Editing a nanobody against an outer membrane protein from Catalinimonas alkaloidigena

Target sequence, possibly one domain of the protein: MAQTQGSTKPMKFGYTNVSYILSVMPESKQIESELGTYSRQLENQLKAKAEDFQSRVENYERGQTTMTAEARANTERELQQMQTQIQQFQQEAENNLQKKQMSLLEPVTEKISKAIRSVAEENGYTYIFNSDAGLGTTQILLHAPDEDNVTNLVLKKLGVQPPANATGASK

Starting nanobody (VHH) sequence: QVQLQESGGGLVQAGGSLRLSCAVSGITFNILELYWYRQAPGKQRELVAIISWLGNAKYADSAKGRFTISRDNTKNTVYLQMDNLKPEDTAVYYCNARVLGFDYWGQGTQVTVSS

Folding the sequences together gives this model.
């Protein structure tokens, strides 16, 4: 199907705040809970490894005066290897937390993206801008008319009721 | 080595505003839960605000309606916007980050609100 837009067709711009939409979606509490559970599992594994290491250090300190020089050297090498393995596990746990965050966010951000596209198509928007960069407060949009804010349209599309004091530009 | 560096404190008249910043380095910022605390002279350190990795904020009663916590994951920075400041807001403000049972603190930045 051929699609032609004349040079006189007016552009229509909208804006919203994706971080805000995400924060009021029912999925946000579930995502935080799921990551919290996963984080606690990793934390418990780190704690168990640290406690095992501490126990072995204490055993070595109690018994070292009765050991040969060779036995002391071997035990110290093993303790150093355990410490290195714990540090490696910590780094892997941080990486796995980040991967889990992305995995939990992806379906929700895709749902928001689809809702924004539907709002644009249904209301004739040429562009819809996100008002901030990332999940923070770095403002990209320094000024826009309130009537260009499509947040409530997007929330309606998602079937989400905004909090009573929401302004659509809220944090 | 994980480092938290606060900035933006200073002297301000009552009713004024300040924005505190805390830059974090040496750890992946996106996985952190971030906190602002404050401590007035002779008092215990008290929680001011929390922001989750997802950006959800919670506030102490003394901060509600006047302070806003936010984070910018592209700058590895957490902020505290403080409006309508009162002399009782005078304190050292501390940034805190938590992950996997670890607890990281900045050195603090002084906020002084004159009447």
């Amino acid at each position: 199907m051929a699609q032609t837009q004349g040079s006189t067709k007016p552009m229509k711009f909208g804006y919203t705040n994706v971080s805000y939409i995400l924060s009021v979606m029912p999925e946000s509490k579930q995502i935080e809970s799921e990551l919290g559970t996963y984080s606690r599992q990793l934390e418990n594994q780190l704690k168990a490894k640290a406690e095992d290491f501490q126990s072995r250090v204490e055993n070595y300190e109690r018994g070292q005066t009765t050991m040969t020089a060779e036995a002391r050297a071997n035990t110290e090498r093993e303790l150093q290897q355990m410490q290195t393995q714990i540090q490696q596990f910590q780094q892997e746990a941080e990486n796995n937390l980040q991967k889990k965050q992305m995995s939990l966010l992806e379906p929700v951000t895709e749902k928001i993206s689809k809702a924004i596209r539907s709002v644009a198509e249904e209301n004739g928007y040429t562009y819809i801008f996100n008002s901030d960069a990332g999940l923070g407060t770095t403002q990209i949009l320094l000024h826009a008319p309130d009537e260009d804010n499509v947040t409530n349209l997007v929330l309606k599309k998602l079937g989400v009721q905004p909090p009573a004091n929401a302004t659509g530009a809220s944090k | 080595q994980v480092q938290l560096q606060e900035s933006g404190g200073g002297l301000v008249q009552a009713g004024g505003s300040l924005r505190l910043s805390c830059a974090v380095s040496g750890i992946t910022f996106n996985i952190l839960e971030l906190y602002w605390y404050r401590q007035a002279p002779g008092k215990q350190r008290e929680l001011v605000a929390i922001i989750s990795w997802l950006g959800n904020a919670k506030y102490a009663d003394s901060a509600k309606g006047r302070f806003t916590i936010s984070r910018d994951n592209t700058k590895n920075t957490v902020y505290l916007q403080m409006d309508n400041l009162k002399p009782e807001d005078t304190a050292v403000y501390y940034c805190n980050a938590r992950v996997l049972g670890f607890d990281y603190w900045g050195q603090g930045t002084q906020v002084t609100v004159s009447s």

The site was mostly helical, with target L22, I31, L35, L97 and L105 offering hydrophobic surface beside the polar E32, E94, Q98 and Q101. At the start, the binder's CDR2 lay around target E32 and L35, CDR1 around E94 to Q101, and CDR3 around L42, L46 and Q90 to L97. Numbering runs sequentially along each chain, without an antibody scheme, and all edits are to the binder. Every structure and effect reported here came from computational prediction rather than measurement.

Round 1 made T28S, N56Q and Y104Q, and the variant ranked far lower than the start. The binder shifted, bringing its S28 into hydrogen bonds with target E32. Binder N56 had bonded to that glutamate, but Q56 only grazed target Q90 and E94, and Q104 had no stable partner. The new bonds apparently did not make up for displacing CDR2.

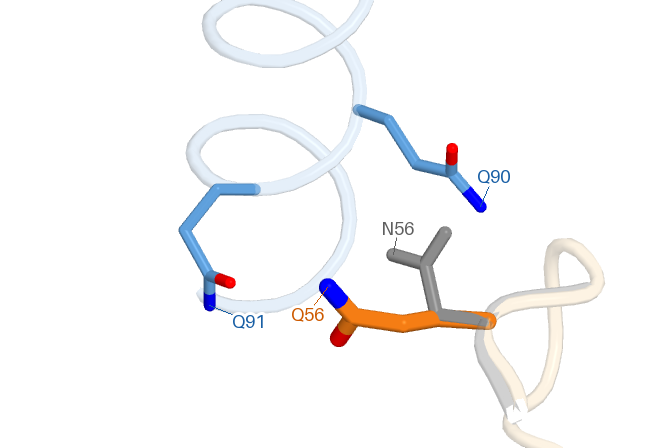
N56Q near target Q90 and Q91, with the old binder laid onto the new pose, the old side chain gray, the new one orange and target residues blue. Throughout, dashed lines are the polar contacts of just the one model drawn; a bond that most other predictions lack is treated as absent in the text.

Round 2 combined S52N, W53L and L54H in CDR2, and predicted affinity fell sharply. Binder S52 had hydrogen-bonded to target E32, W53 had covered target I31, L35, Q101 and L105, and L54 had rested against target L22 and L105. The variant could not be placed reliably, perhaps because polar histidine suited that hydrophobic patch poorly.

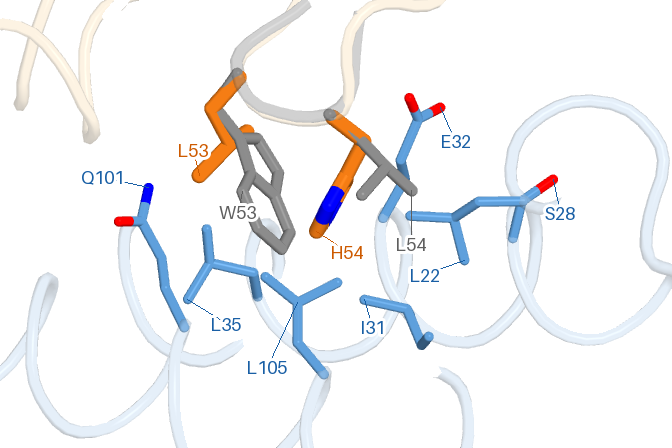
W53L and L54H laid onto the earlier pose, among target L22, I31, E32, L35 and L105.

With S52G, V99T and F102Y in round 3, the ranking was essentially unchanged, and the start remained the best design so far. Binder G52 lacked the hydroxyl that had bonded to target E32, though the backbone of W53 took up a bond there as the pose moved. Binder Y102 added a hydrogen bond to target Q90, while T99, like the valine, only brushed target L97. Gains and losses may have cancelled.

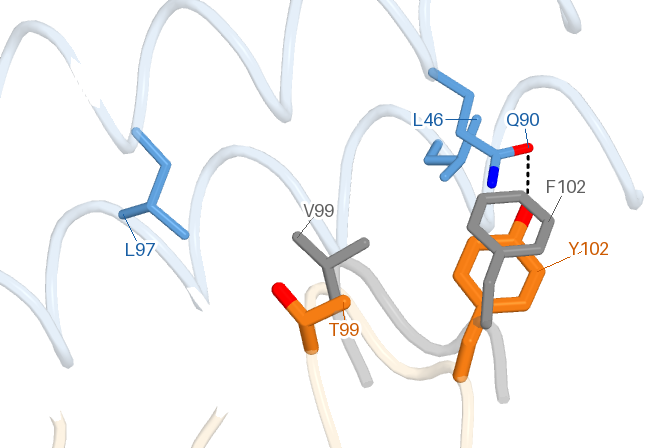
F102Y and V99T with target L46, Q90 and L97.

Round 4 tried W53D and N56W, which together were predicted to bind much worse. No dependable pose emerged. Aspartate would have put a negative charge by target I31 and L35, close to the acidic E32, and a bulky tryptophan replaced the asparagine that had bonded to that glutamate. Either could have been costly.

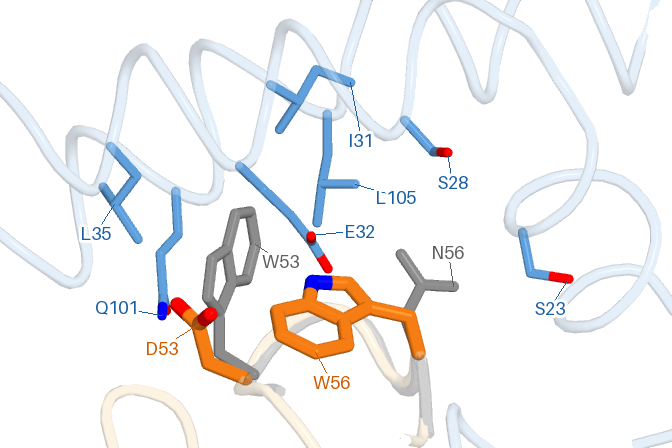
W53D and N56W laid onto the earlier pose, near target S28, I31, E32 and L35.

N30S, W53V and F102S followed in round 5 and ranked far lower. The binder's position became uncertain. Binder N30 had bonded to target Q101 through its backbone, which serine could still do, but the other edits removed aromatic rings from target L35 and Q90. Losing both at once may have left too little packing.

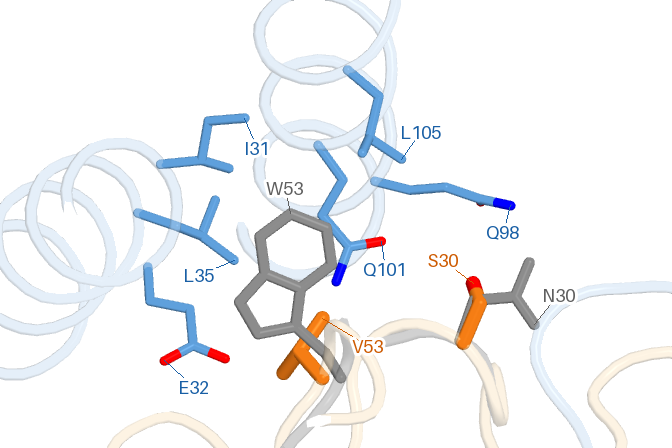
W53V and N30S laid onto the earlier pose, near target I31, L35, Q98 and Q101.

In round 6, W53M, L54N and G101H brought a large fall in predicted affinity. The model gave no trustworthy arrangement. Asparagine would be a poor substitute for leucine against target L22 and L105, though the methionine, or the histidine where glycine had skimmed target E43, could also have contributed.

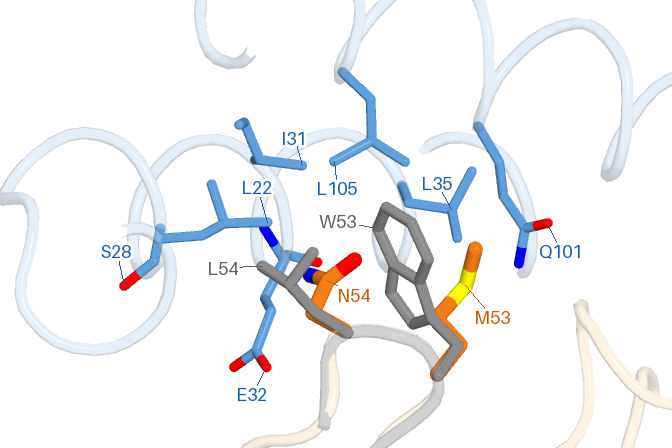
W53M and L54N laid onto the earlier pose, among target L22, I31, L35 and L105.

Round 7 paired N30L with L100F, and the design ranked much lower. Its placement was unreliable. Binder L100 had nestled among target L42, L46, A93, E94 and L97, where a rigid ring may not have fitted. A leucine beside the polar target Q101 was another possible cause.

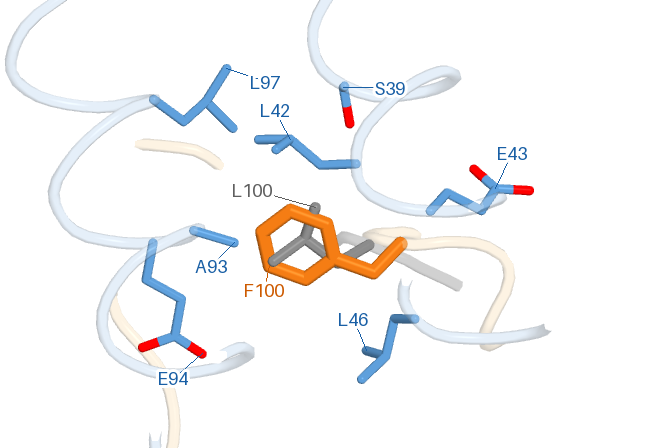
L100F among target L42, L46, A93, E94 and L97.

Round 8 introduced N30S, G55Y and N56H, and predicted affinity rose, making this the best design so far. Binder S30 kept the backbone bond to target Q101, and Y55 leaned on target S19, where glycine had made no lasting contact. Binder N56 had engaged only target E32, whereas H56 hydrogen-bonded to E32, S28 and the backbone of S23 and lay against K29. Histidine can both donate and accept hydrogen bonds, which plausibly suited this polar cluster, although its effect was not separated from the other edits.

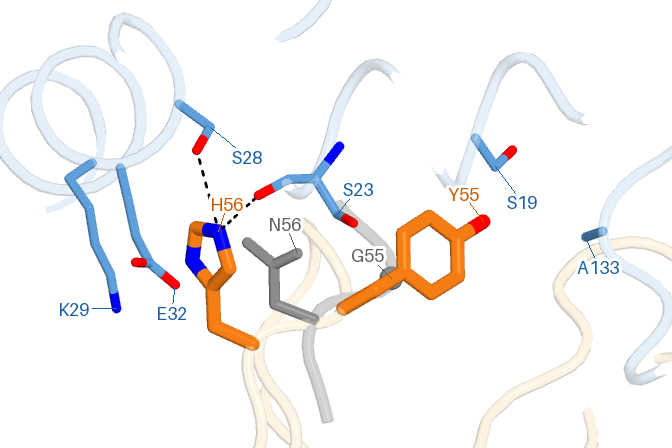
N56H and G55Y with target S19, S23, S28, K29 and E32.

Round 9 added F29H and V99H, and the result ranked higher and became the best design so far. Binder F29 had lacked a regular partner, but H29 settled against target E94, L97 and Q98. Binder H99 hydrogen-bonded to target E94, where valine had only grazed L97. The pose shifted, giving binder T28 a bond to target Q98 and taking binder I27 and I31 off E94. Polar rings probably matched this glutamate better than the isoleucines had.

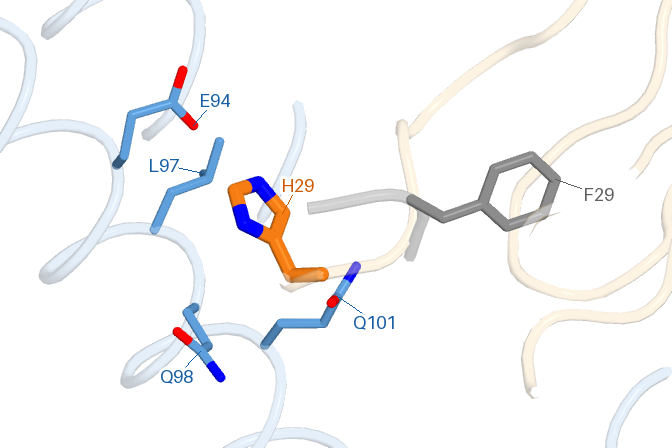
F29H with target E94, L97, Q98 and Q101, the old binder laid onto the new pose.

Round 10 applied H29F, Y55G and H56N, and the variant was predicted to bind far worse than the round 9 design. These reversions left binder F29 and G55 without stable contacts, removing the tyrosine's hydrogen bond to target S19 and its packing on L135. Binder N56 held only target E32, and the pose moved. Keeping S30 and H99 in the binder was evidently not enough.

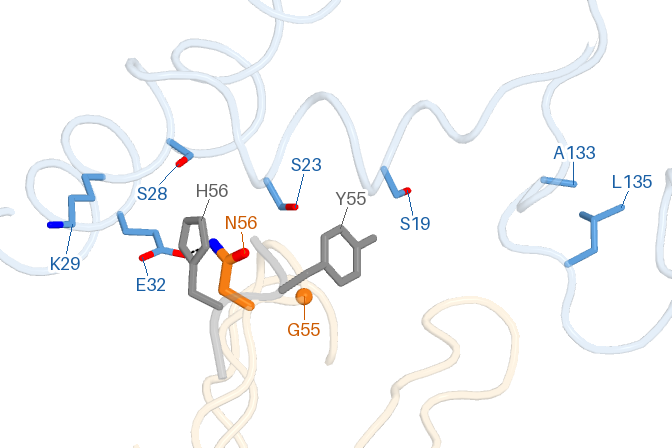
H56N and Y55G with target S19, S23, S28, E32 and L135.

After H29Y and L100T in round 11, predicted affinity fell. Binder Y29 still met target E94 but no longer L97 or Q98, and the shorter T100 made only glancing contacts where leucine had rested on E94. Binder Y55 also left target S19 and L135 as the pose shifted, so the cost may have spread beyond the edited loops.

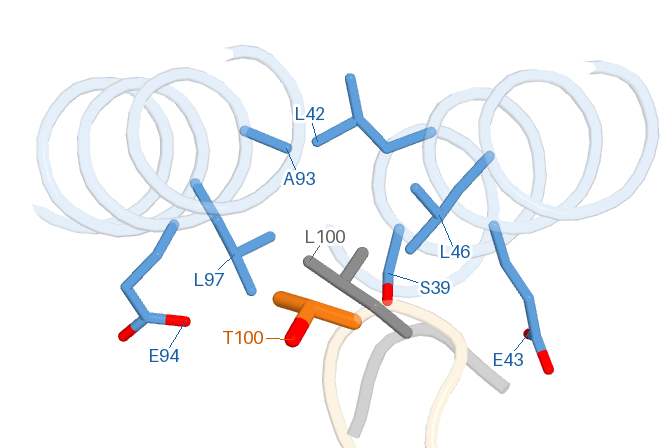
L100T near target S39, L46, E94 and L97.

Round 12 tested H29F, Y55G and H56R, and this combination ranked far lower. Binder F29 and G55 again had no lasting partners. Binder R56 formed a salt bridge with target E32, but it sat near the likewise positive target K29 and lacked histidine's bonds to S23 and S28. The salt bridge did not offset the combined losses.

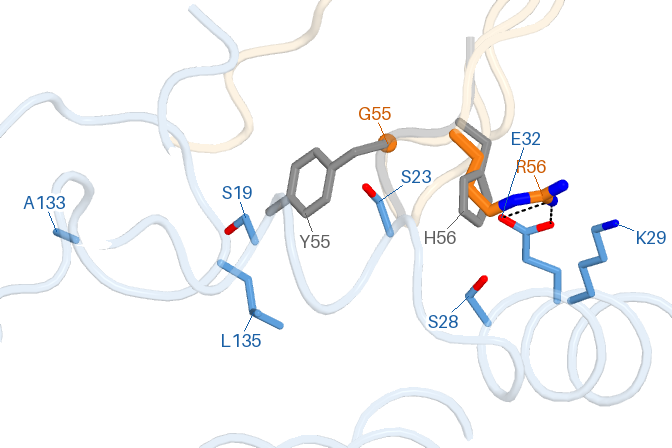
H56R and Y55G with target S19, S23, K29, E32 and L135.

For H29R, L54T and L100H in round 13, predicted affinity dropped steeply. The complex was too uncertain to read. Two of the binder's leucines had become polar, including the one against target L22 and I31, and a long arginine had replaced the ring on target E94, L97 and Q98. Lost hydrophobic packing was a plausible cause.

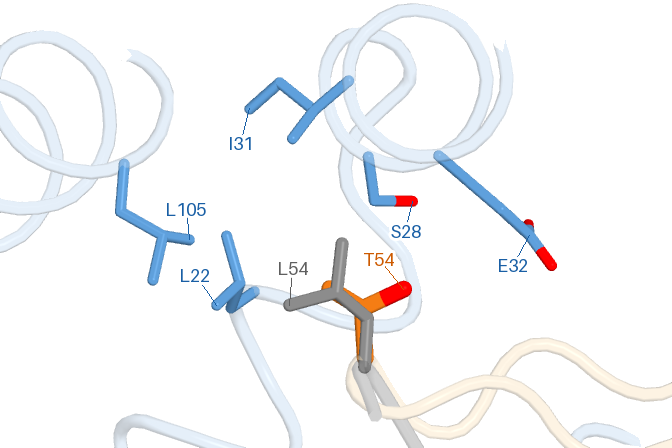
L54T among target L22, S28, I31, E32 and L105.

Round 14 made H29F, Y55G and H56L, and the design was predicted to bind much worse. Unlike rounds 10 and 12, which differed from it only at binder position 56, it had no credible pose. Leucine's side chain cannot hydrogen-bond to target E32, which suggested that a donor there helped locate the binder.

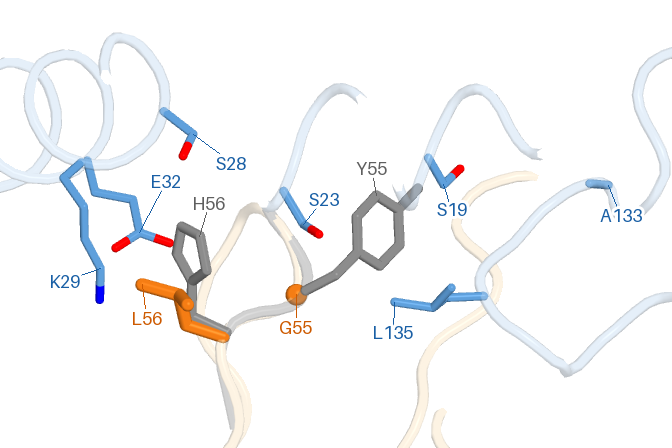
H56L and Y55G laid onto the earlier pose, near target S19, S23, S28, K29 and E32.

Round 15 combined S30N, W53L and R98E, which ranked higher and were carried forward as the best design so far. Binder N30 kept the backbone bond to target Q101. Of the tryptophan's four target partners, L53 retained only Q101, but binder L54 gained a backbone bond to target E32 and H29 a bond to target E94. The smaller side chain may have let the loops settle. Binder position 98 had no stable contact before or after, leaving its role unexplained. Since W53L had also appeared in round 2, that fall probably owed more to its companions.

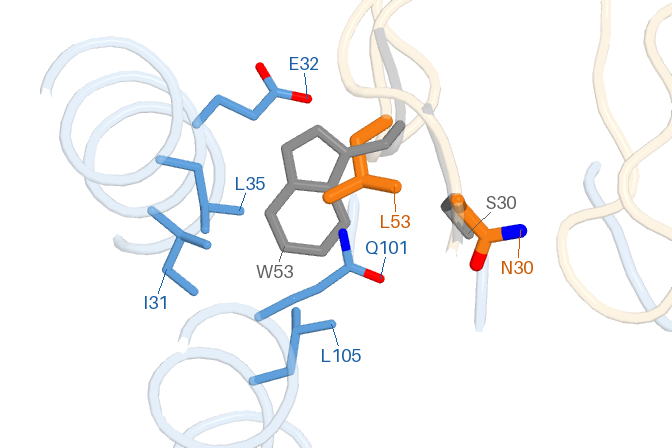
W53L and S30N with target I31, E32, L35, Q101 and L105.

N30T, H56T and H99K went in for round 16, and predicted affinity fell a long way. Binder T30 still bonded to target Q101, but T56 merely brushed target K29 and E32, probably too short to span histidine's network. Binder K99 lay against target E94 without a hydrogen bond, despite its opposite charge, and binder H29 lost its own bond there.

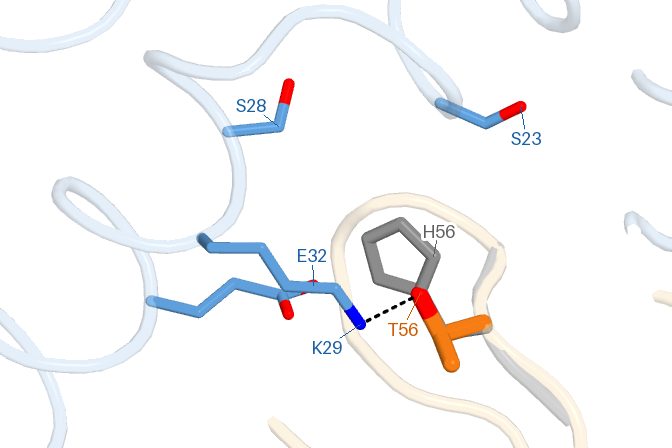
H56T with target S23, S28, K29 and E32.

Round 17 tried L32F, L54M and L100D, and the variant ranked far lower. No convincing pose remained. The three binder leucines had covered target L35, L22 and L97, respectively. Aspartate may have been repelled by target E94, while phenylalanine and methionine may have had the wrong shapes despite being hydrophobic.

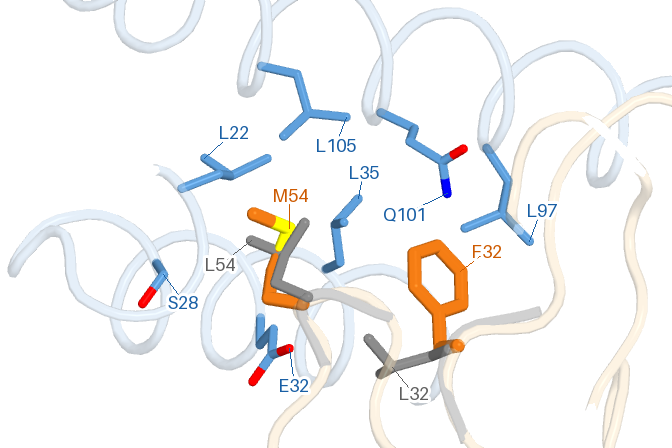
L54M and L32F laid onto the earlier pose, among target L22, E32, L35 and L105.

Round 18 made L53N and Y104H, and the design was predicted to bind worse. Binder N53 only skimmed target E32, L35 and Q101, and binder L32 lost its packing on target E32 and L35. Binder H104 gave up a marginal contact with target Q90. The polar residue at 53 seemed the likelier cause, though it was not tested alone.

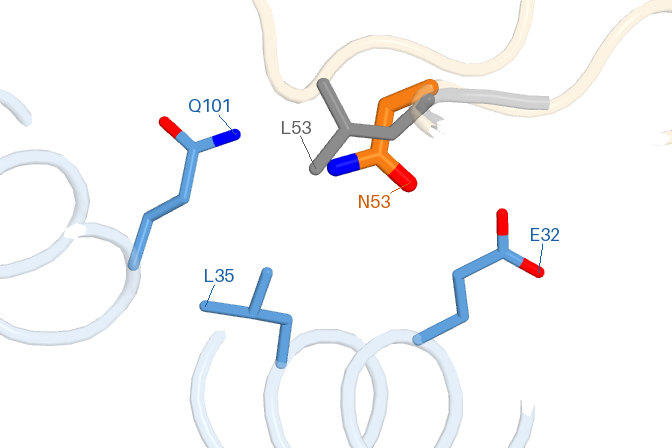
L53N with target E32, L35 and Q101.

The best design overall came from round 15. It ranked far higher than the start, had a confidently predicted interface, and carried F29H, W53L, G55Y, N56H, R98E and V99H.

Final sequence: QVQLQESGGGLVQAGGSLRLSCAVSGITHNILELYWYRQAPGKQRELVAIISLLYHAKYADSAKGRFTISRDNTKNTVYLQMDNLKPEDTAVYYCNAEHLGFDYWGQGTQVTVSS

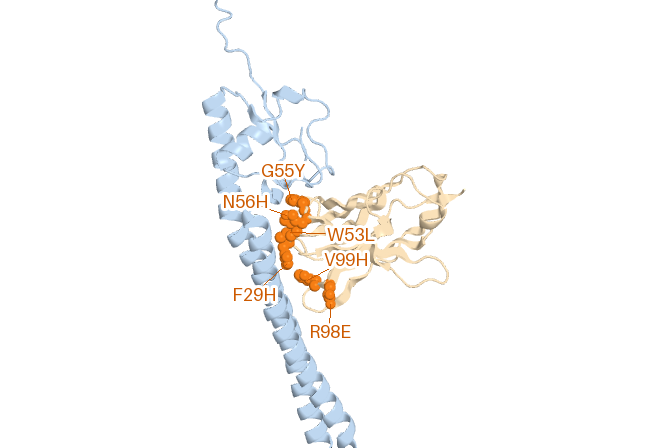
The whole final complex, target pale blue and binder pale orange, with side chains that differ from the start as orange spheres.

The predictions favored a binder that held both target glutamates with hydrogen bonds and filled the neighboring surface with leucines. Target E32 was held by binder S52, H56 and the backbone of L54, with H56 also reaching target S23 and S28 and binder Y55 covering target S19 and L135. Target E94 was held by binder H29 and H99, while binder T28 and N30 bonded to target Q98 and Q101. Leucines at binder positions 32, 53, 54 and 100 supplied packing, and framework R19, D72 and Y79 met the target loop at T137 and T138.

The predictions disfavored designs that replaced L54 or L100, put a polar or acidic residue at 53, or exchanged the histidines for other side chains, even positively charged ones. Because edits always came in groups, these preferences were firmer for combinations than for any single position.